The target is a bacterial four-helix bundle protein, and the starting design is a 94-residue minibinder.

Target sequence: MKEYTKRRNINRGYMKLEVWQDAMELFKLTSGIMCGTPNVDFRLRGQILGSAQSIASNIAEGYCRRSINEYLYFLNVALGSSGEVMTRVIGVKLIGQLREKDFESFDELHYKVENKLLALVKSLQAKRSDAV

Starting binder sequence: SDDDEFREDIKDALKNMVELHRLYAKAKLEVVREARDAGDEEAASEVVRDFRSDFKRQERRFKSLADFGDVDADDLLDELRDEYDDFEDDVDSD

Folding the sequences together gives this model.
Amino acid sequence: MKEYTKRRNINRGYMKLEVWQDAMELFKLTSGIMCGTPNVDFRLRGQILGSAQSIASNIAEGYCRRSINEYLYFLNVALGSSGEVMTRVIGVKLIGQLREKDFESFDELHYKVENKLLALVKSLQAKRSDAV
Amino acid sequence: SDDDEFREDIKDALKNMVELHRLYAKAKLEVVREARDAGDEEAASEVVRDFRSDFKRQERRFKSLADFGDVDADDLLDELRDEYDDFEDDVDSD
């Protein structure tokens, strides 16, 4: 069981969400890749790190807001950040600045995160429609 | 109770904001150091400026969430600010 705080209570609240756990792992992976990629423009590295960080932070904040509409708002911001980070990492790959194994690892985990975000958005939209 | 769980979720999110921002600051600092080692001070300055902007936004989000949950988060906010001060010190010491 992964521990992200000294409380070791990963089984409560948003920390139970697989999408949040995967987003935290995606940030760690992205940080390791960017630190190991000497040819990538430094500004672009900074932007990639910021976009990756934003995914996890928006999932957690949206969950805490208690309104389906607010939760959806923050999840859509997280989806925007997911698209930003993927687009920039693809750009790095296309100009030959990213090892194939690093792109494959990033792509696989990013795919899991984005699909889980989309599924969560669809689930919340269905709950909102069923309330009518 | 549901209100106790709600406040605990808010507290956990605030702690997560502090920890994630600490990891983010460390990653950004490494980019700054690499840019300076390569002689690209303009890129280093831009990365630092972007981090400063991110911190200001993160501080506002922290306060907004703490207020939303009616949570006393002064110690966590001090921790967040201390981590920012550490970043600034590390940037200045290079």

The binder's first helix lies along the target. Its Phe6, Asp9 and Ile10 meet a target patch formed by Arg66, Tyr63 and Cys64. In the middle, binder Leu20, Leu23 and Tyr24 gather around target Phe27. Farther along, binder Val31, Glu34, Ala35, Ala38, Asp40 and Ala43 surround target Phe42. The second helix pairs acidic side chains with target Arg43 and rests Phe68 on target Arg65.

All structures and effects on binding described here are computed, not measured. Each candidate is made from, and compared with, the baseline, meaning the best design so far.

What happens when the binder's phenylalanine 6 is mutated to serine and lysine 15 to glutamine?

Prediction: The pair is predicted to be tolerated, and the baseline stays. Phe6 packs against target Arg66, which the small Ser6 hardly reaches, and position 15 has no stable target contact in either form. Binder Ala43 also loses touch with target Arg43. The ring at position 6 appears dispensable here.

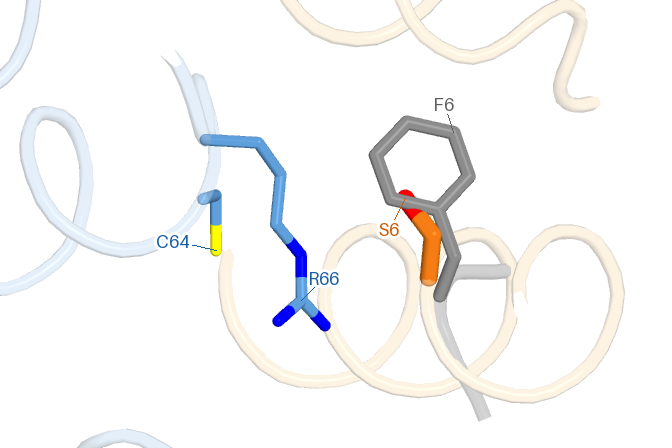
Phenylalanine 6 to serine beside target Cys64 and Arg66, with the old side chain in gray, the new one in orange and target residues in blue. Here and below, any dashes link polar atoms that lie close in one sampled model; the discussion ignores those that don't recur across predictions.

How does the binder fare with phenylalanine 68 changed to tyrosine?

Prediction: This mutation is predicted to boost binding, and Tyr68 enters the baseline. Like phenylalanine, tyrosine packs on target Arg65, but it also forms a hydrogen bond to the backbone of target Arg66. The added hydroxyl probably accounts for the gain, since a loop can offer backbone groups that a helix would keep paired internally.

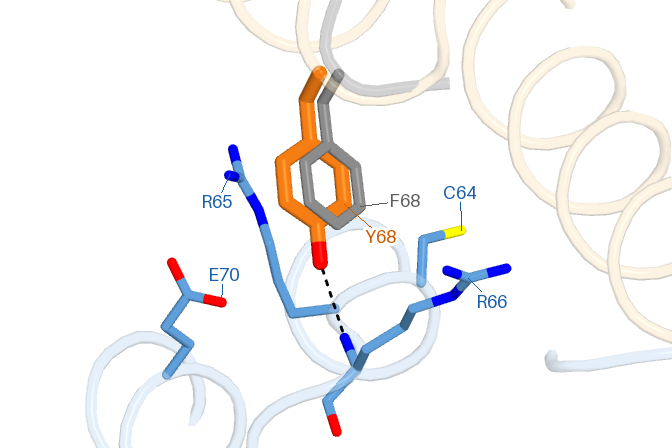
Phenylalanine 68 to tyrosine near target Cys64, Arg65, Arg66 and Glu70.

What follows from mutating binder alanine 35 to lysine?

Prediction: The change is predicted to be severely damaging and is dropped. Ala35 sits against target Phe42, whereas the lysine candidate has no reliable bound arrangement from which to read contacts. A long, positive side chain may crowd that ring and be repelled by target Arg43 and Arg45.

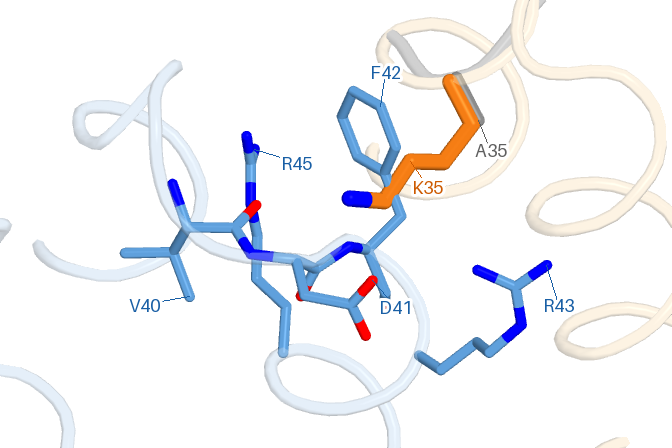
Alanine 35 to lysine, overlaid on the earlier design's pose, with target Asp41, Phe42, Arg43 and Arg45.

What is the effect of binder glutamate 8 to leucine?

Prediction: A neutral effect is predicted, so Glu8 remains. It only grazes target Arg12, and Leu8 finds no lasting partner. The position seems too peripheral for either charge or hydrophobicity to matter much.

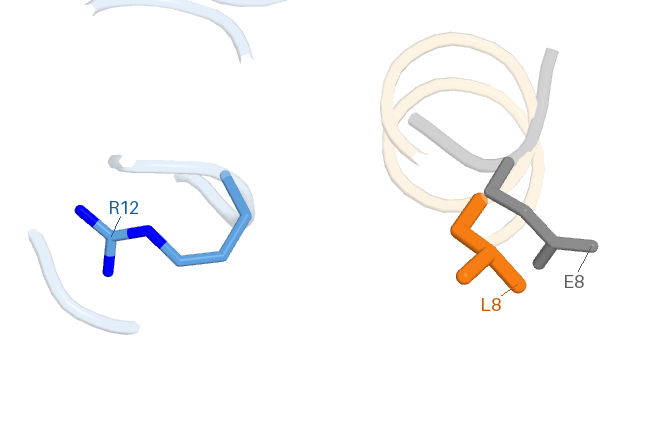
Glutamate 8 to leucine, shown with target Arg12.

How does a candidate combining glutamate 42 to isoleucine with alanine 43 to glutamate compare?

Prediction: Together they are predicted to be tolerated, without displacing the baseline. Binder position 42 has no persistent contact on either side of this comparison. Glu43 keeps alanine's packing on target Phe42 and adds a hydrogen bond to the backbone of target Arg43, but approaches the like-charged target Asp41. Elsewhere, binder Asp12, Glu34 and Val47 gain packing on target Tyr14, Cys35 and Arg43, respectively. The gains and the repulsion may cancel.

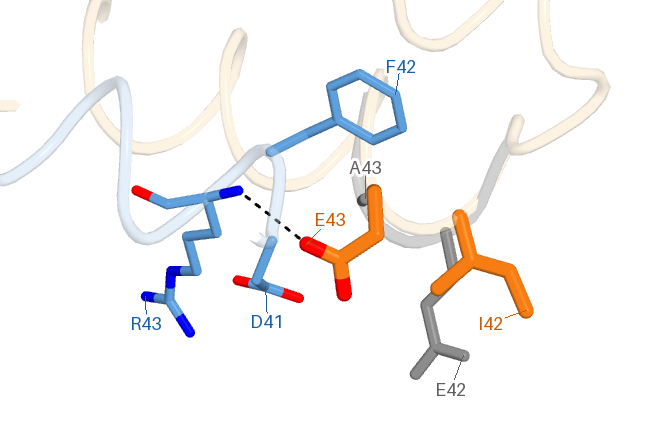
Alanine 43 to glutamate and glutamate 42 to isoleucine beside target Asp41, Phe42 and Arg43.

What comes of the binder mutations valine 31 to isoleucine and glutamate 34 to aspartate?

Prediction: This candidate is predicted to be neutral and is not kept. Ile31 packs on target Phe42 and Arg45 as valine does, while Asp34 preserves both the Phe42 packing and the salt bridge to Arg45. Although binder Ala27 loses contact with target Leu49, these conservative changes leave the local chemistry largely intact.

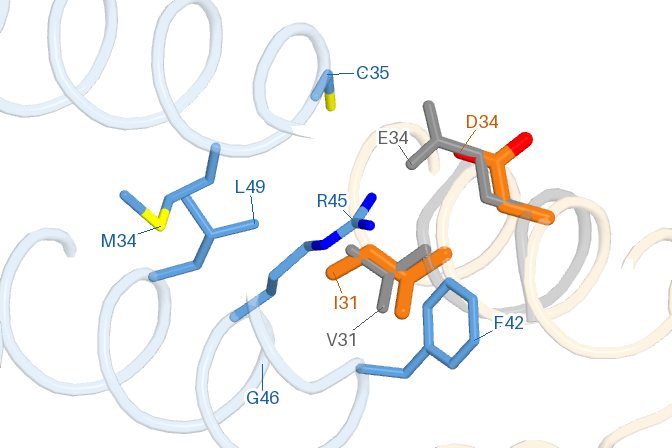
Valine 31 to isoleucine and glutamate 34 to aspartate among target Cys35, Phe42, Arg45 and Leu49.

What if binder alanine 43 becomes isoleucine and tyrosine 68 becomes asparagine?

Prediction: The combination is predicted to diminish binding, and the baseline holds. Ile43 packs on target Arg43 as well as Phe42, and binder Arg61 gains packing on target Glu61. Asn68, however, merely brushes target Cys64 and Arg65, giving up tyrosine's packing and backbone hydrogen bond. That loss is a plausible cause, though either mutation could contribute.

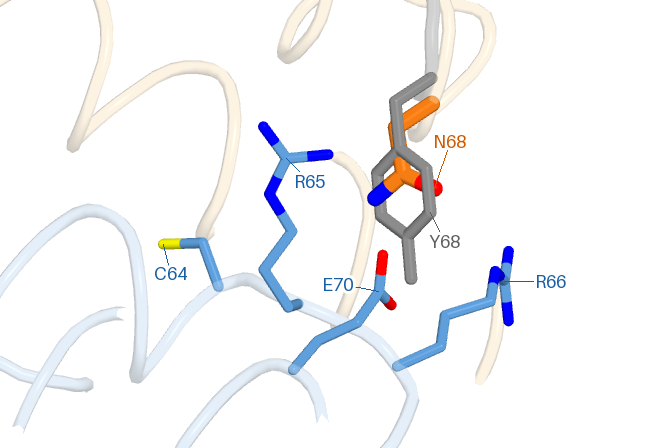
Tyrosine 68 to asparagine near target Cys64, Arg65, Arg66 and Glu70.

How does the binder respond to aspartate 12 to asparagine together with glutamate 34 to aspartate?

Prediction: The pair is predicted to be advantageous, and both mutations are carried forward. Asp34 retains the packing on target Phe42 and the salt bridge to target Arg45. In this comparison Asp12 forms salt bridges with target Arg8 and Arg12 and a backbone hydrogen bond with target Tyr14, while Asn12 has no stable contact. These losses do not explain an improvement. Asp34 has also appeared in a neutral pair, but neither mutation is tested alone, so the credit cannot be assigned.

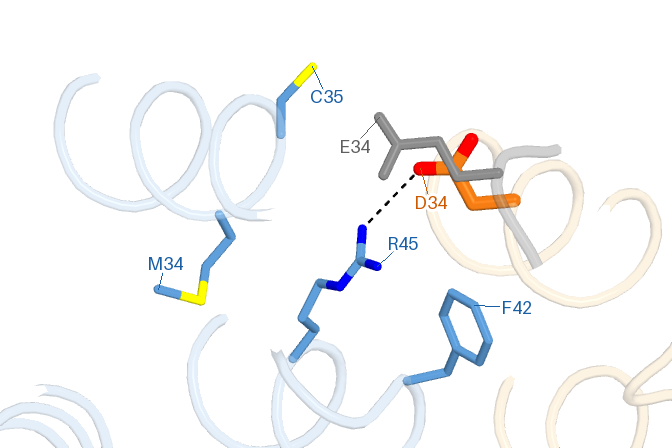
Glutamate 34 to aspartate with target Cys35, Phe42 and Arg45.

What does binder glutamate 19 to arginine do?

Prediction: The charge reversal is predicted to be tolerated, and Glu19 stays. Glutamate packs on target Met24, whereas arginine gives up that contact and comes near the positive target Lys28. Binder Arg61 also loses a hydrogen bond to the backbone of target Ser57. Arginine's flexibility may soften the repulsion.

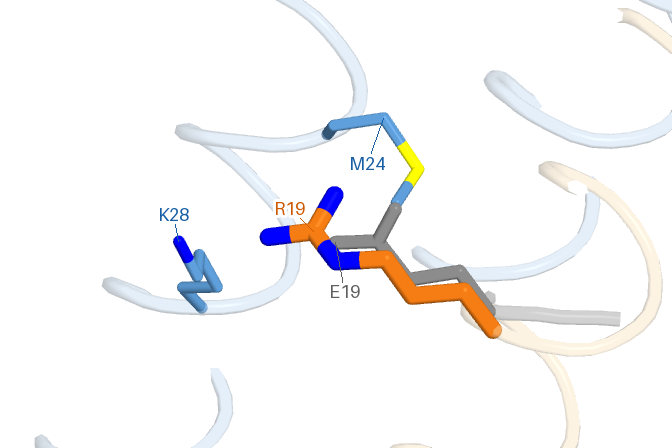
Glutamate 19 to arginine beside target Met24 and Lys28.

What results from changing binder alanine 43 to leucine?

Prediction: Leucine is predicted to be strongly deleterious and is rejected. In the current baseline, Ala43 nestles against target Phe42 and Arg43; with leucine, the complex cannot be placed with confidence. Size alone is an unlikely explanation, because glutamate is accommodated here in an earlier pair. Leucine's branched, nonpolar end may fit poorly where a flexible side chain can hydrogen bond.

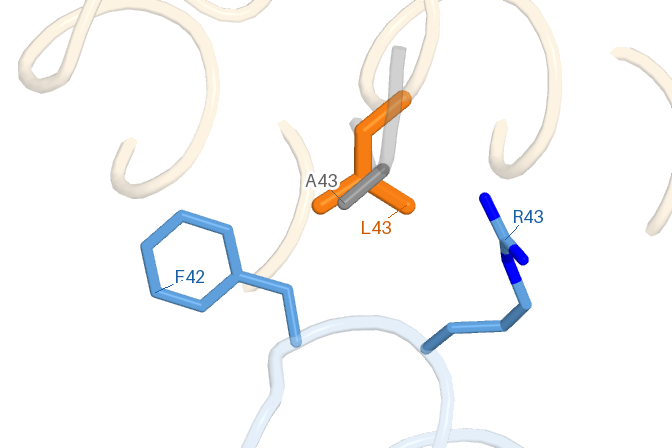
Alanine 43 to leucine next to target Phe42 and Arg43.

How does binder glutamate 19 to tyrosine compare with the baseline?

Prediction: The swap is predicted to be neutral, leaving the baseline as it is. Tyr19 packs on target Met24 just as Glu19 does. An aromatic ring evidently fits, but it finds no additional partner.

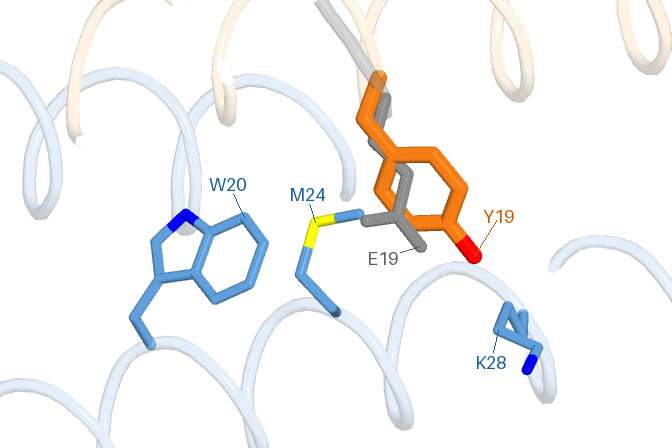
Glutamate 19 to tyrosine with target Trp20, Met24 and Lys28.

What happens with binder aspartate 34 mutated to tyrosine?

Prediction: This candidate is predicted to diminish binding sharply, so Asp34 is retained. Tyrosine still packs on target Phe42 and also reaches target Cys35, but the salt bridge to target Arg45 disappears. Both aspartate and glutamate make that bridge, suggesting that negative charge matters more here than extra packing, although the ring's bulk may also hurt.

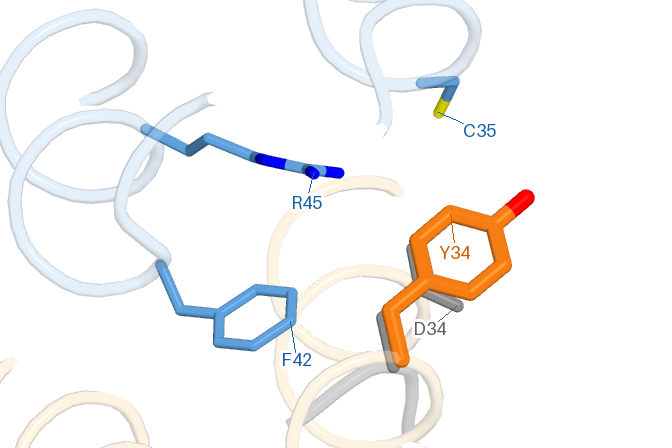
Aspartate 34 to tyrosine among target Cys35, Phe42 and Arg45.

What is the outcome of binder alanine 43 to threonine combined with tyrosine 68 to valine?

Prediction: The two are predicted to be highly damaging, and neither is kept. No dependable bound structure emerges. Threonine puts a branch where alanine lies against target Phe42 and Arg43, while valine lacks the ring and hydroxyl with which tyrosine engages target Arg65 and Arg66. Either change, or both, could be responsible.

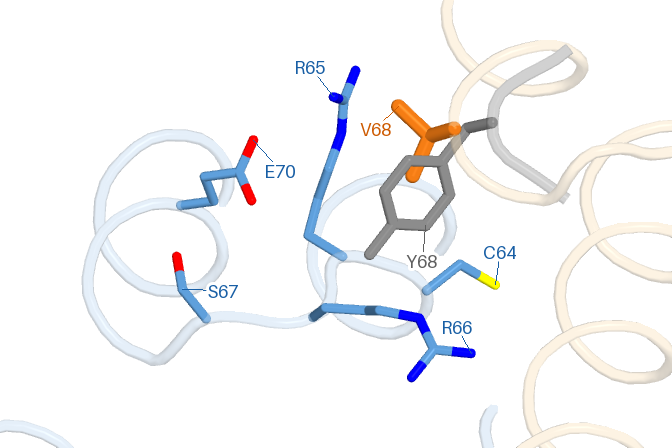
Tyrosine 68 to valine with target Cys64, Arg65, Arg66, Ser67 and Glu70.

How does the binder do with glutamate 19 to aspartate and glutamate 42 to valine?

Prediction: A deleterious effect is predicted, and the baseline is unchanged. The shorter Asp19 no longer packs on target Met24, and Val42 loses the salt bridge that Glu42 makes with target Arg43 in this baseline. Binder Asp50 picks up a bridge to that arginine, but binder Arg49 brings a like charge close to it. Disturbed charge pairing may contribute, although the two mutations cannot be separated.

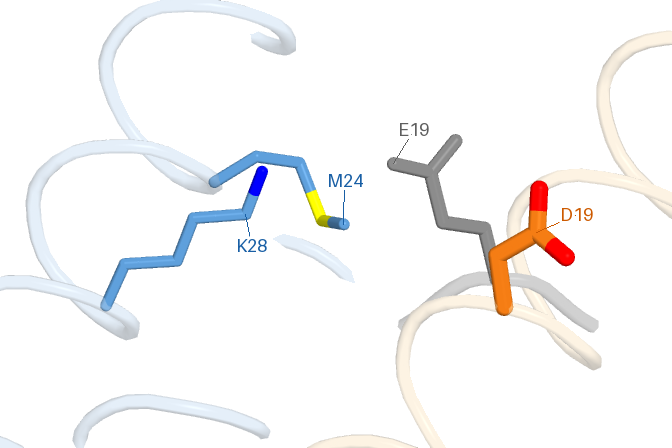
Glutamate 19 to aspartate near target Met24 and Lys28.

What follows when binder glutamate 19 and tyrosine 68 are both mutated to tryptophan?

Prediction: This pair is predicted to be very damaging and is discarded. Trp19 keeps the packing on target Met24, but Trp68 only skims target Cys64 and Arg66, losing the Arg65 packing and the backbone hydrogen bond. Binder Asp3 also loses its salt bridge to target Arg66, and binder Asp9 and Leu23 part from target Tyr63 and Lys28. The larger ring at 68 may unsettle this end of the interface, though Trp19 could share the blame.

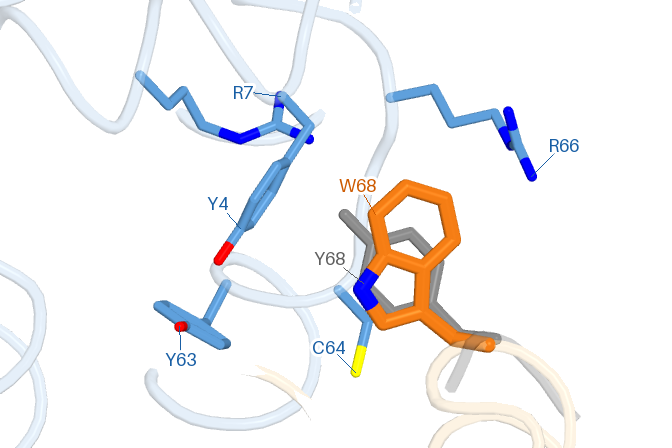
Tyrosine 68 to tryptophan, with the old binder overlaid on the new pose, near target Tyr63, Cys64 and Arg66.

What is the effect of binder glutamate 19 to isoleucine?

Prediction: Isoleucine is predicted to diminish binding, so Glu19 remains. Ile19 leaves target Met24 and makes only glancing contact with target Tyr4, while binder Arg61 loses its hydrogen bond to the target Ser57 backbone. The tolerated arginine has the same losses, so they do not explain the result. Branching close to the helix backbone may be the difficulty.

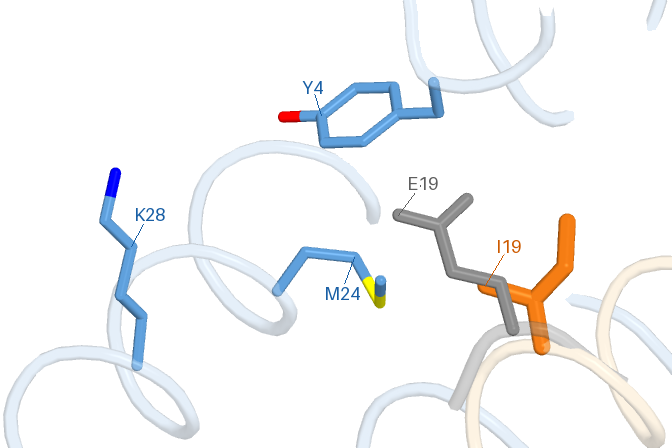
Glutamate 19 to isoleucine with target Tyr4, Met24 and Lys28.

How does the binder fare with glutamine 58 changed to methionine?

Prediction: The mutation is predicted to be beneficial, and Met58 joins the baseline. Both side chains make only faint contact with target Gln53, and binder Arg61 again loses its hydrogen bond to the target Ser57 backbone. The contacts offer no explanation for the gain.

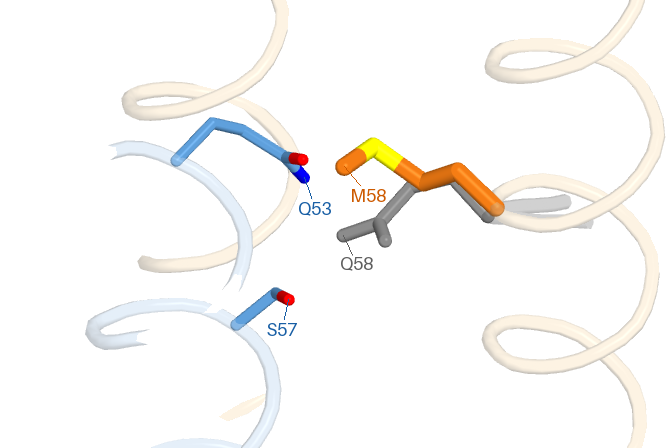
Glutamine 58 to methionine beside target Gln53 and Ser57.

The best design overall carries aspartate 12 to asparagine, glutamate 34 to aspartate, glutamine 58 to methionine and phenylalanine 68 to tyrosine. It is predicted to bind far better than the starting design, and its interface is modelled with confidence.

Final binder sequence: SDDDEFREDIKNALKNMVELHRLYAKAKLEVVRDARDAGDEEAASEVVRDFRSDFKRMERRFKSLADYGDVDADDLLDELRDEYDDFEDDVDSD

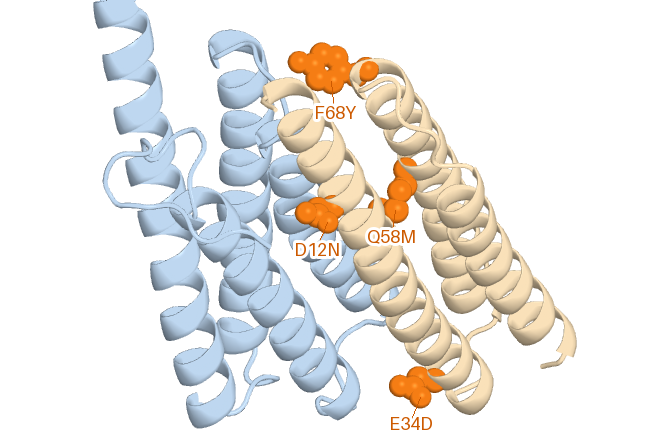
The final complex, with the target in pale blue, the binder in pale orange and side chains that differ from the start as orange spheres.

For this target, the predictions favor a hydrophobic center with specific contacts at each end. Binder Leu20, Leu23 and Tyr24 cover the surface around target Phe27, though their importance is inferred from contacts alone. Around target Phe42, the preferred arrangement is an aliphatic residue at binder position 31, alanine at 35 and 43, and an acidic residue at 34 to pair with target Arg45. Binder Glu42 and Glu46 complement target Arg43, and binder Arg61 complements target Glu61. At the other end, tyrosine is favored at binder position 68, packing on target Arg65 and hydrogen bonding to the Arg66 backbone. Methionine at 58 and the pairing of Asn12 with Asp34 are also favored, for unclear reasons.

Binder positions 6, 8 and 15 appear permissive, and 19 accepts glutamate, arginine or tyrosine. The predictions argue against lysine at 35, leucine at 43, tyrosine at 34 and isoleucine at 19. Replacing Tyr68 with asparagine, valine or tryptophan also looks unfavorable, though each is seen only alongside another mutation.